The binder covered a surface where a helix lay beside a set of strands and their adjoining loops, mixing nonpolar and charged side chains. That surface belonged to a DUF1491 family protein from Cohaesibacter, and the binder was a nanobody of 118 residues.

Target sequence: MRLTSDLWVSAYLRRRNSAGKPSVLVRRGAKEAGAIFVRVDRLDGTHDLYEPASQLSYSEDNSRQGDRLFRRCLEAVSTFDIMDRLEKEAKFDSDFWVVETECADAGHDLMLADD

Starting nanobody: QVQLQESGGGLVQAGGSLRLSCTTSGFTISDYELSWFRQAPGEEREFVGRIWSNSDDTRYADSVKGRFTISRDNAKNTFYLQMNSLKTEDTAVYYCAAANFYLMKAYWGQGTQVTVSS

Predicted starting complex, target first:
Amino acid sequence: MRLTSDLWVSAYLRRRNSAGKPSVLVRRGAKEAGAIFVRVDRLDGTHDLYEPASQLSYSEDNSRQGDRLFRRCLEAVSTFDIMDRLEKEAKFDSDFWVVETECADAGHDLMLADD
Amino acid sequence: QVQLQESGGGLVQAGGSLRLSCTTSGFTISDYELSWFRQAPGEEREFVGRIWSNSDDTRYADSVKGRFTISRDNAKNTFYLQMNSLKTEDTAVYYCAAANFYLMKAYWGQGTQVTVSS
Repeated sequence: MRLTSDLWVSAYLRRRNSAGKPSVLVRRGAKEAGAIFVRVDRLDGTHDLYEPASQLSYSEDNSRQGDRLFRRCLEAVSTFDIMDRLEKEAKFDSDFWVVETECADAGHDLMLADD
Repeated sequence: QVQLQESGGGLVQAGGSLRLSCTTSGFTISDYELSWFRQAPGEEREFVGRIWSNSDDTRYADSVKGRFTISRDNAKNTFYLQMNSLKTEDTAVYYCAAANFYLMKAYWGQGTQVTVSS
């Protein structure tokens, strides 16, 4: 059973902060199904942005397990680039979530789409 | 009201120097990522350089590395672009900008013309 967006975000933030990886909620979205975007602070003055993977990236196994898959849509960019991308998203769906976490060498704990 | 205003643009010979200033009001610049952009006629706006809010780290476009330097003075709510060894291809309208991701705020200046003659 897939977690609602609010529960997924709460669980992700708790897991990251408990592991000593400072993480914050930047923007609240729709409780049940709001798209979740994750900004990763690379700790070198740049950031990555992860967006929800397309429906075509899911297998039956991923869907049954309730996994949320992500893909990196921006790599090593500025805050301006990320805000431009999110502003574009807001023109079509303004009910998305934004979360930020640190990732130097320890990983971001996001499940990524294959390929 | 938030305002950013560039100054210091003008006409300069190739090889010369200019210093642009961005005077701000209505926000605390130490909380913002501060950037310079430029736009030549008929071209898209391009990134020039950036200084981060939480460190002294800077990043520059390859075309200006080693020639341009960004600095800030938080007490004066002002940040700067020092431009040395100017080239004719540096001719553009220069814009200052500030962004804070946690507030989801971004602000732009009005632009100042820099013209480099050969």

Every interface here was predicted, and every change in binding was computed rather than measured. Residues were numbered sequentially along each chain, without an antibody scheme. Each mutant was made from the reference, meaning the best design up to that point, and swaps always refer to the binder.

Against the starting reference, p.Arg50Ser with p.Phe101Tyr was predicted to leave the nanobody a poorer binder. Arg50 in CDR2 had rested on target Ser78, while Phe101 in CDR3 had sat among target Val26, Arg39, Thr79, Ile82, Met83, Leu86 and Val98. The mutant could not be placed reliably. A hydroxyl may have suited that largely nonpolar pocket poorly, but the effects of the two swaps could not be separated.

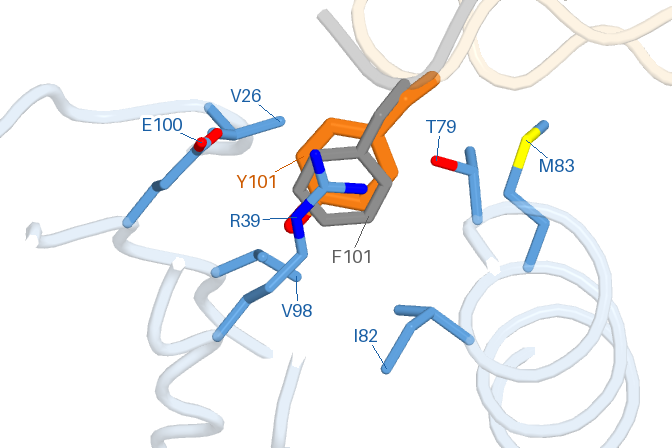
The p.Phe101Tyr swap near target Val26, Arg39, Thr79 and Met83, with the old side chain gray, the new one orange and target residues blue. The close-ups each come from a single predicted structure, whose polar contacts are dashed; the text counts only contacts that most of the models share.

With p.Glu33Arg in place, the modelled binder engaged the target worse than the reference did. Glu33 in CDR1 had hydrogen-bonded to the side chain and backbone of target Thr79 and leaned on Phe80. No dependable pose emerged for the mutant, but arginine, a longer side chain that donates hydrogen bonds, probably could not stand in for an acceptor.

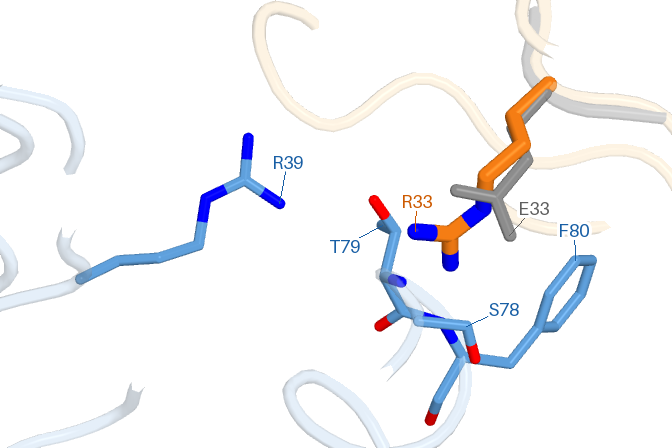
The p.Glu33Arg swap, overlaid on the earlier pose, near target Arg39, Thr79 and Phe80.

For p.Ser53Trp with p.Tyr102Asp, the predicted outcome was a gain of affinity. Ser53 in CDR2 had made no lasting contact, whereas tryptophan reached target Val26. In CDR3, Tyr102 had touched target Val24 and hydrogen-bonded to Glu100; Asp102 instead made a backbone hydrogen bond to target Arg27.

The whole pose shifted. Binder Glu33 formed a salt bridge with target Arg39, binder Arg50 left target Ser78 to pair with Asp41, and binder Phe47 met target Gly45, while binder Phe101 lost target Val98. The gain may have come from this reseating as much as from either side chain. Both swaps were carried forward.

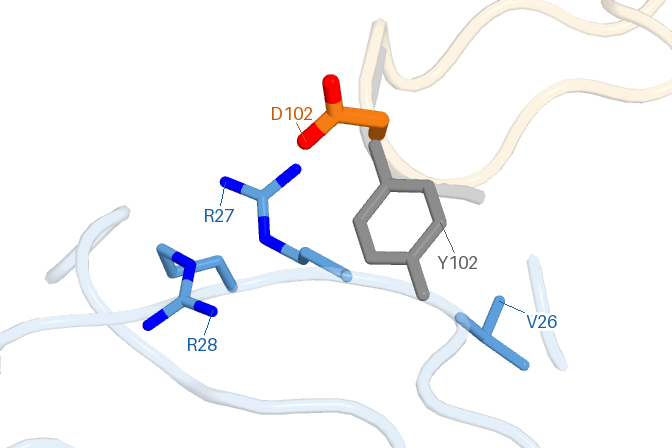
The p.Tyr102Asp swap, with the old binder overlaid on the new pose, near target Val26, Arg27 and Arg28.

The swap p.Asn54Tyr yielded a binder expected to grip the target more firmly than the reference. Asn54 in CDR2 had only grazed target Val24, and the tyrosine settled against it. Covering that nonpolar strand residue with a ring apparently outweighed the loss of a salt bridge from binder Arg50 to target Glu100 and of a contact from binder Met104 to target Arg27. Tyr54 was kept.

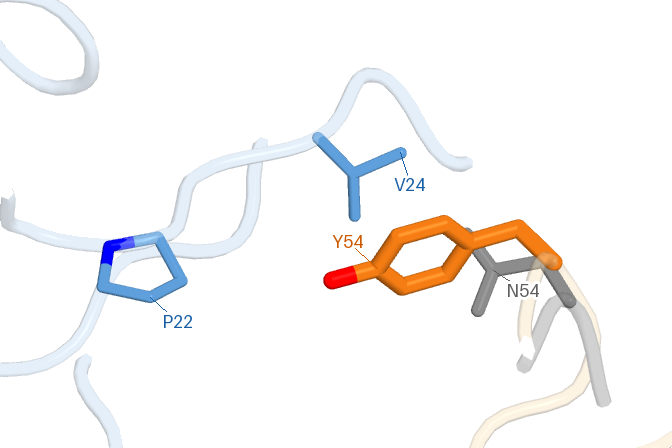
The p.Asn54Tyr swap beside target Pro22 and Val24.

In computed binding, the p.Arg59Leu mutant was greatly improved. Arg59 in CDR2 had lain against target Leu43 and formed a salt bridge with Glu102. Leucine gave up the bridge but fitted against both Leu43 and Asp44 of the target loop, and a close approach of like charges between binder Arg50 and target Arg39 disappeared. Exposed salt bridges often contribute little, so nonpolar packing and reduced repulsion were plausibly worth more. This mutant became the reference.

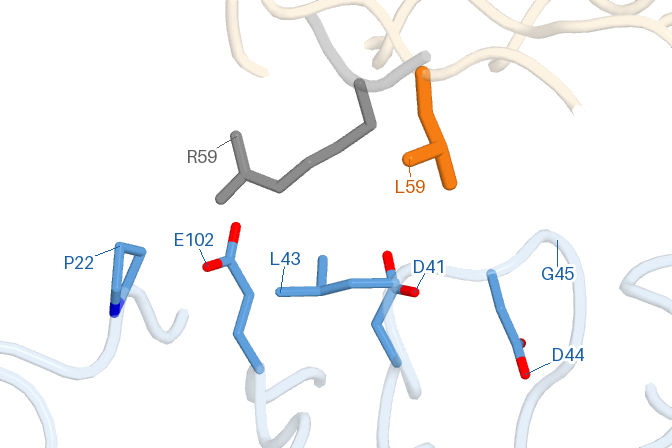
The p.Arg59Leu swap near target Leu43, Asp44 and Glu102.

Against that reference, p.Phe101Tyr alone was predicted to make a far poorer binder. The ring kept its neighbours, target Arg39, Thr79, Ile82, Met83 and Leu86, and added Val26, with new hydrogen bonds to Arg39 and the Thr79 backbone. However, binder Arg50 again approached target Arg39, and binder Glu33 and Trp53 lost packing against target Thr79 and Val24, respectively. The new bonds may not have repaid those changes and the cost of stripping water from a hydroxyl.

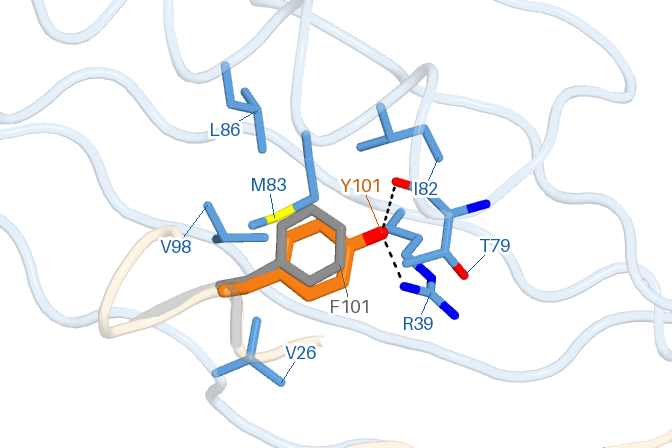
The p.Phe101Tyr swap among target Arg39, Thr79, Ile82, Met83 and Leu86.

With p.Arg50Leu and p.Asp102Leu in place, predicted engagement of the target was far worse than for the reference. Arg50 had paired with target Asp41, and Asp102 had made the backbone hydrogen bond to target Arg27. The mutant had no trustworthy pose. Leucine could not have kept the salt bridge, a likely cost, though neither swap was tested alone.

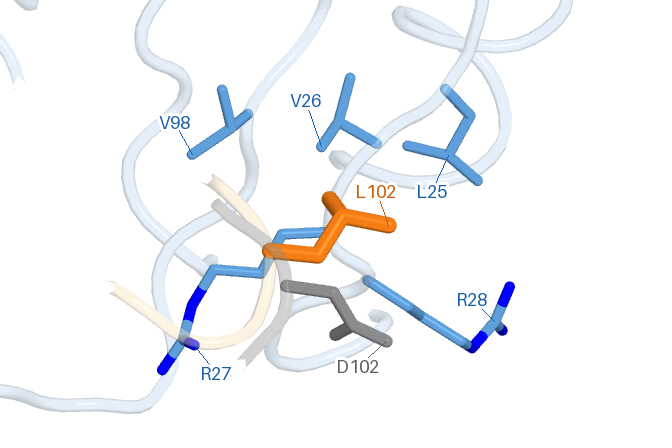
The p.Asp102Leu swap, overlaid on the earlier pose, near target Val26, Arg27 and Arg28.

For p.Glu33Asp with p.Leu59Met, the predicted outcome was a large loss of affinity. Glu33 had linked target Arg39 and Thr79, and Leu59 had covered target Leu43 and Asp44. Both swaps were chemically conservative, yet the mutant's placement was uncertain. Aspartate may have been too short to reach both partners, or flexible methionine may have fitted the loop less well.

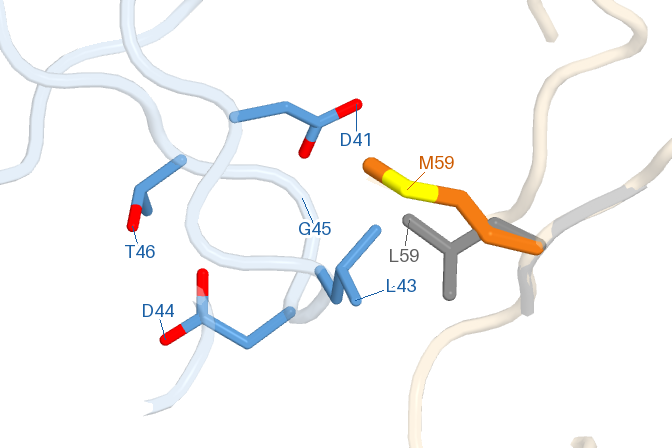
The p.Leu59Met swap, overlaid on the earlier pose, near target Leu43, Asp44 and Gly45.

The swap p.Phe101Glu yielded a binder expected to hold the target far less firmly than the reference. Phenylalanine had filled the pocket lined by target Ile82, Met83 and Leu86, and no reliable complex was obtained with glutamate. Although target Arg39 offered a possible partner, losing the ring and putting a charge among nonpolar side chains probably cost too much.

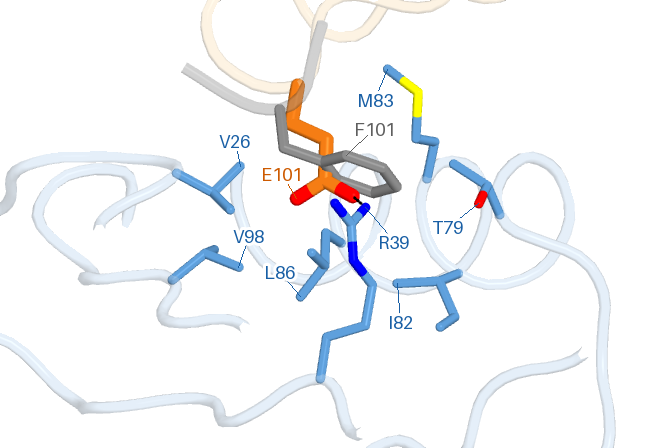
The p.Phe101Glu swap among target Arg39, Ile82, Met83 and Leu86.

In modelled binding, the mutant carrying p.Trp52Asp and p.Phe101Trp was severely impaired. Trp52 in CDR2 had touched target Val24 and hydrogen-bonded to Glu100, whereas aspartate found no stable partner, perhaps because the target was acidic there. Trp101 stayed in the pocket, gaining target Val26 and a backbone hydrogen bond to Arg27 but losing Leu86.

Binder Trp53, Leu59 and Asp102 also lost contacts, although binder Arg50 gained target Glu100 and binder Met104 gained target Arg27. Either the lost contacts at position 52 or an oversized ring at 101 could have been responsible.

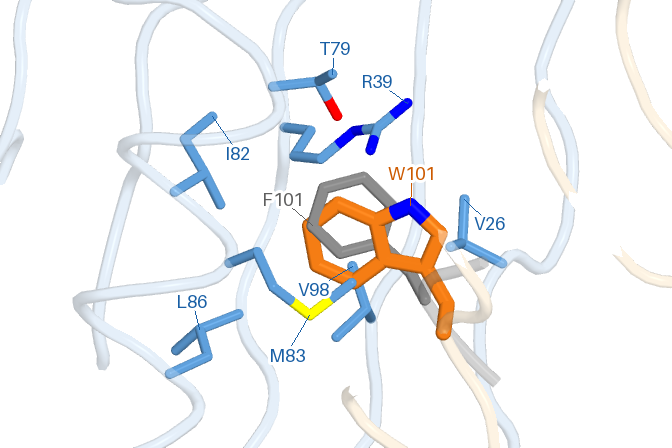
The p.Phe101Trp swap among target Val26, Arg39, Met83 and Leu86.

Against the reference, p.Asn100Phe with p.Met104Gln was predicted to leave a much weaker binder. In CDR3, Asn100 had only brushed target Met83, while Met104 had spread across target Met83, Leu86, Glu87 and Phe96. The mutant's position could not be settled. A polar amide may have suited that mostly greasy patch badly, or the added ring may have disturbed the loop.

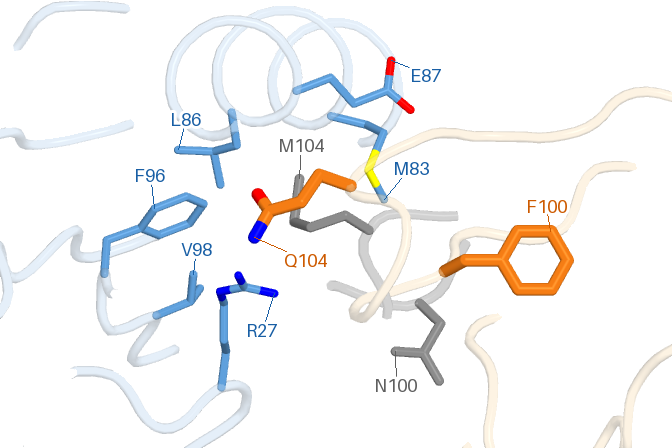
The p.Met104Gln and p.Asn100Phe swaps, overlaid on the earlier pose, near target Met83, Leu86, Glu87 and Phe96.

With p.Trp52Arg and p.Met104Leu in place, the modelled binder engaged the target better than the reference did. Arg52 traded the tryptophan's contacts with target Val24 and Glu100 for salt bridges to target Asp41 and Glu102. Leu104 kept target Met83 and Phe96, released Leu86 and Glu87, and reached Arg27, while binder Glu33 lost its packing on target Thr79. A positive charge facing the acidic patch was a plausible source of the gain, but the swaps were not separated. Both entered the reference.

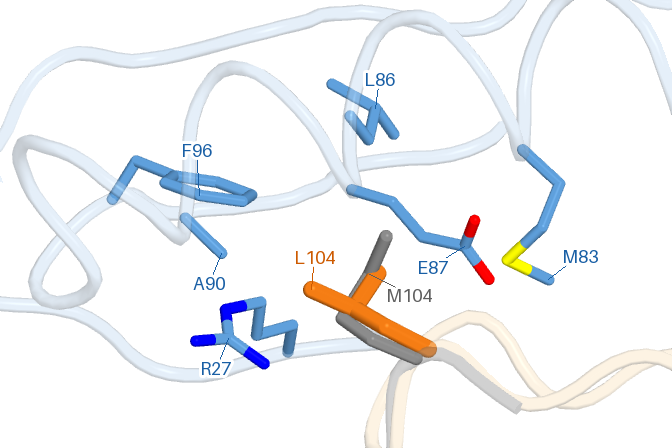
The p.Met104Leu swap near target Arg27, Met83, Leu86 and Phe96.

For p.Leu59Arg with p.Phe101Tyr, the prediction was a steep loss of affinity. The restored Arg59 touched target Leu43 but lost Asp44 and did not recover its earlier salt bridge. Tyr101 again hydrogen-bonded to target Arg39 and the Thr79 backbone. Binder Arg52 gained a bridge to target Glu100 but came near target Arg39, and binder Asp57 came near target Glu102, both like-charge pairings. The result agreed with the earlier single swaps, which had favored Leu59 and Phe101.

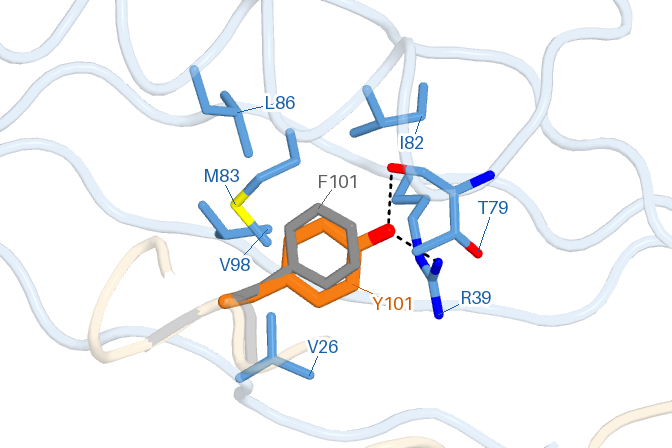
The p.Phe101Tyr swap near target Val26, Arg39, Thr79 and Ile82.

The swap p.Ala99Leu yielded a binder expected to grip about as firmly as the reference. Ala99 in CDR3 had touched target Phe80, and leucine extended along the helix to Thr79 and Met83. Binder Asp102 gained packing on target Arg27, but binder Phe101 lost target Thr79, so the extra bulk may mostly have redistributed contact. Ala99 was retained.

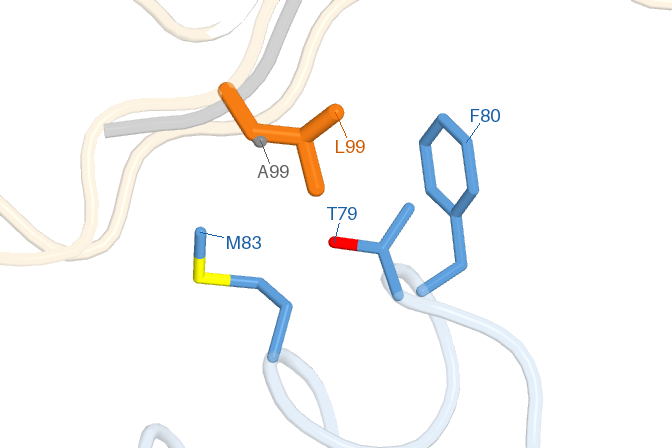
The p.Ala99Leu swap beside target Thr79, Phe80 and Met83.

In computed binding, the mutant with p.Trp53Lys and p.Leu104Met was impaired. Lysine lost the tryptophan's hold on target Val26, while methionine regained target Leu86 and Glu87. Binder Phe47 reached target Asp44, and binder Arg52 paired with target Glu100 but neared Arg39. Broader contact at position 104 apparently did not offset the missing ring and the added repulsion.

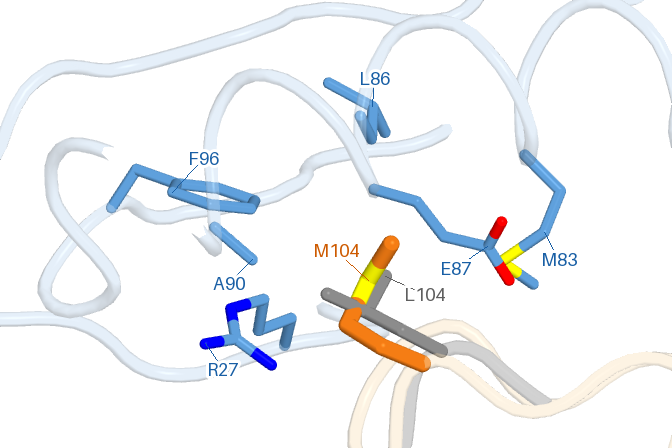
The p.Leu104Met swap near target Arg27, Met83, Leu86, Glu87 and Phe96.

Against the reference, p.Lys105Trp was predicted to leave the nanobody a poorer binder. At this CDR3 position, lysine and tryptophan alike only skimmed target Met83, and binder Phe101 gained a contact with target Val26. The contacts did not explain the loss.

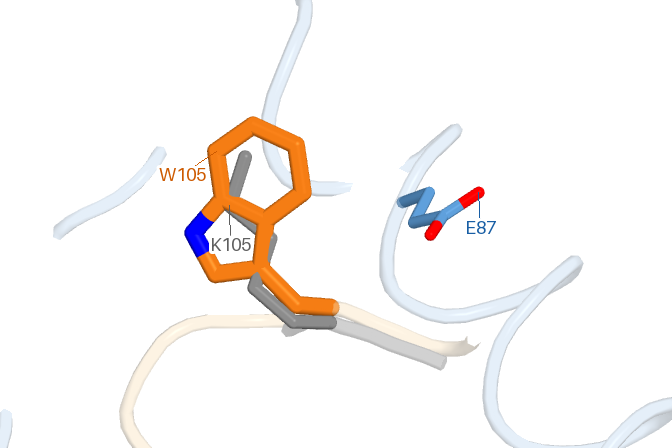
The p.Lys105Trp swap near target Glu87.

The best design overall carried p.Trp52Arg, p.Ser53Trp, p.Asn54Tyr, p.Arg59Leu, p.Tyr102Asp and p.Met104Leu. It was predicted to bind far better than the starting nanobody, and its interface was modelled with confidence.

Final nanobody: QVQLQESGGGLVQAGGSLRLSCTTSGFTISDYELSWFRQAPGEEREFVGRIRWYSDDTLYADSVKGRFTISRDNAKNTFYLQMNSLKTEDTAVYYCAAANFDLLKAYWGQGTQVTVSS

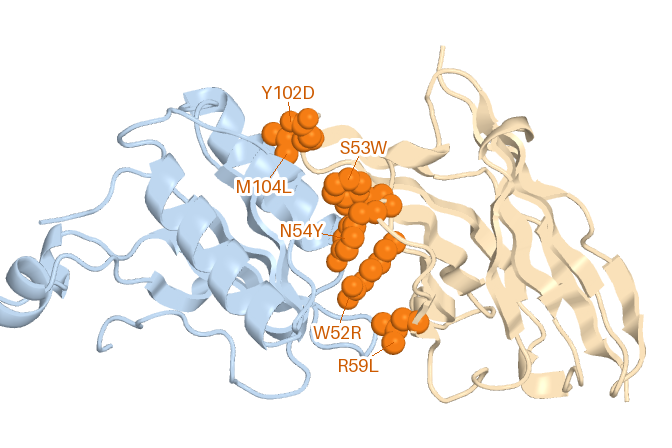
The whole final complex, with the target pale blue, the binder pale orange and side chains that differ from the start as orange spheres.

Taken together, the predictions favored nonpolar side chains against the target helix. Binder Phe101 occupied the pocket by target Ile82, Met83 and Leu86, with leucine or methionine at binder position 104 over target Met83 and Phe96. Binder Phe37, Ala97, Ala99, Ala106 and Trp108 surrounded target Phe80. In CDR2, they favored aromatic rings at 53 and 54 over target Val26 and Val24, and especially leucine at 59 against target Leu43 and Asp44.

The favored polar contacts joined binder Glu33 to target Arg39 and Thr79, binder Arg50 to target Asp41, binder Arg52 to target Asp41 and Glu102, and the backbone of binder Asp102 to target Arg27. In the binder, the predictions argued against tyrosine or glutamate at 101, arginine at 33 or 59, and tryptophan at 105, while leucine at 99 brought no benefit. Replacing Arg50, shortening Glu33, and introducing Asp52, Lys53, Trp101 or Gln104 also looked unfavorable, though only in paired swaps.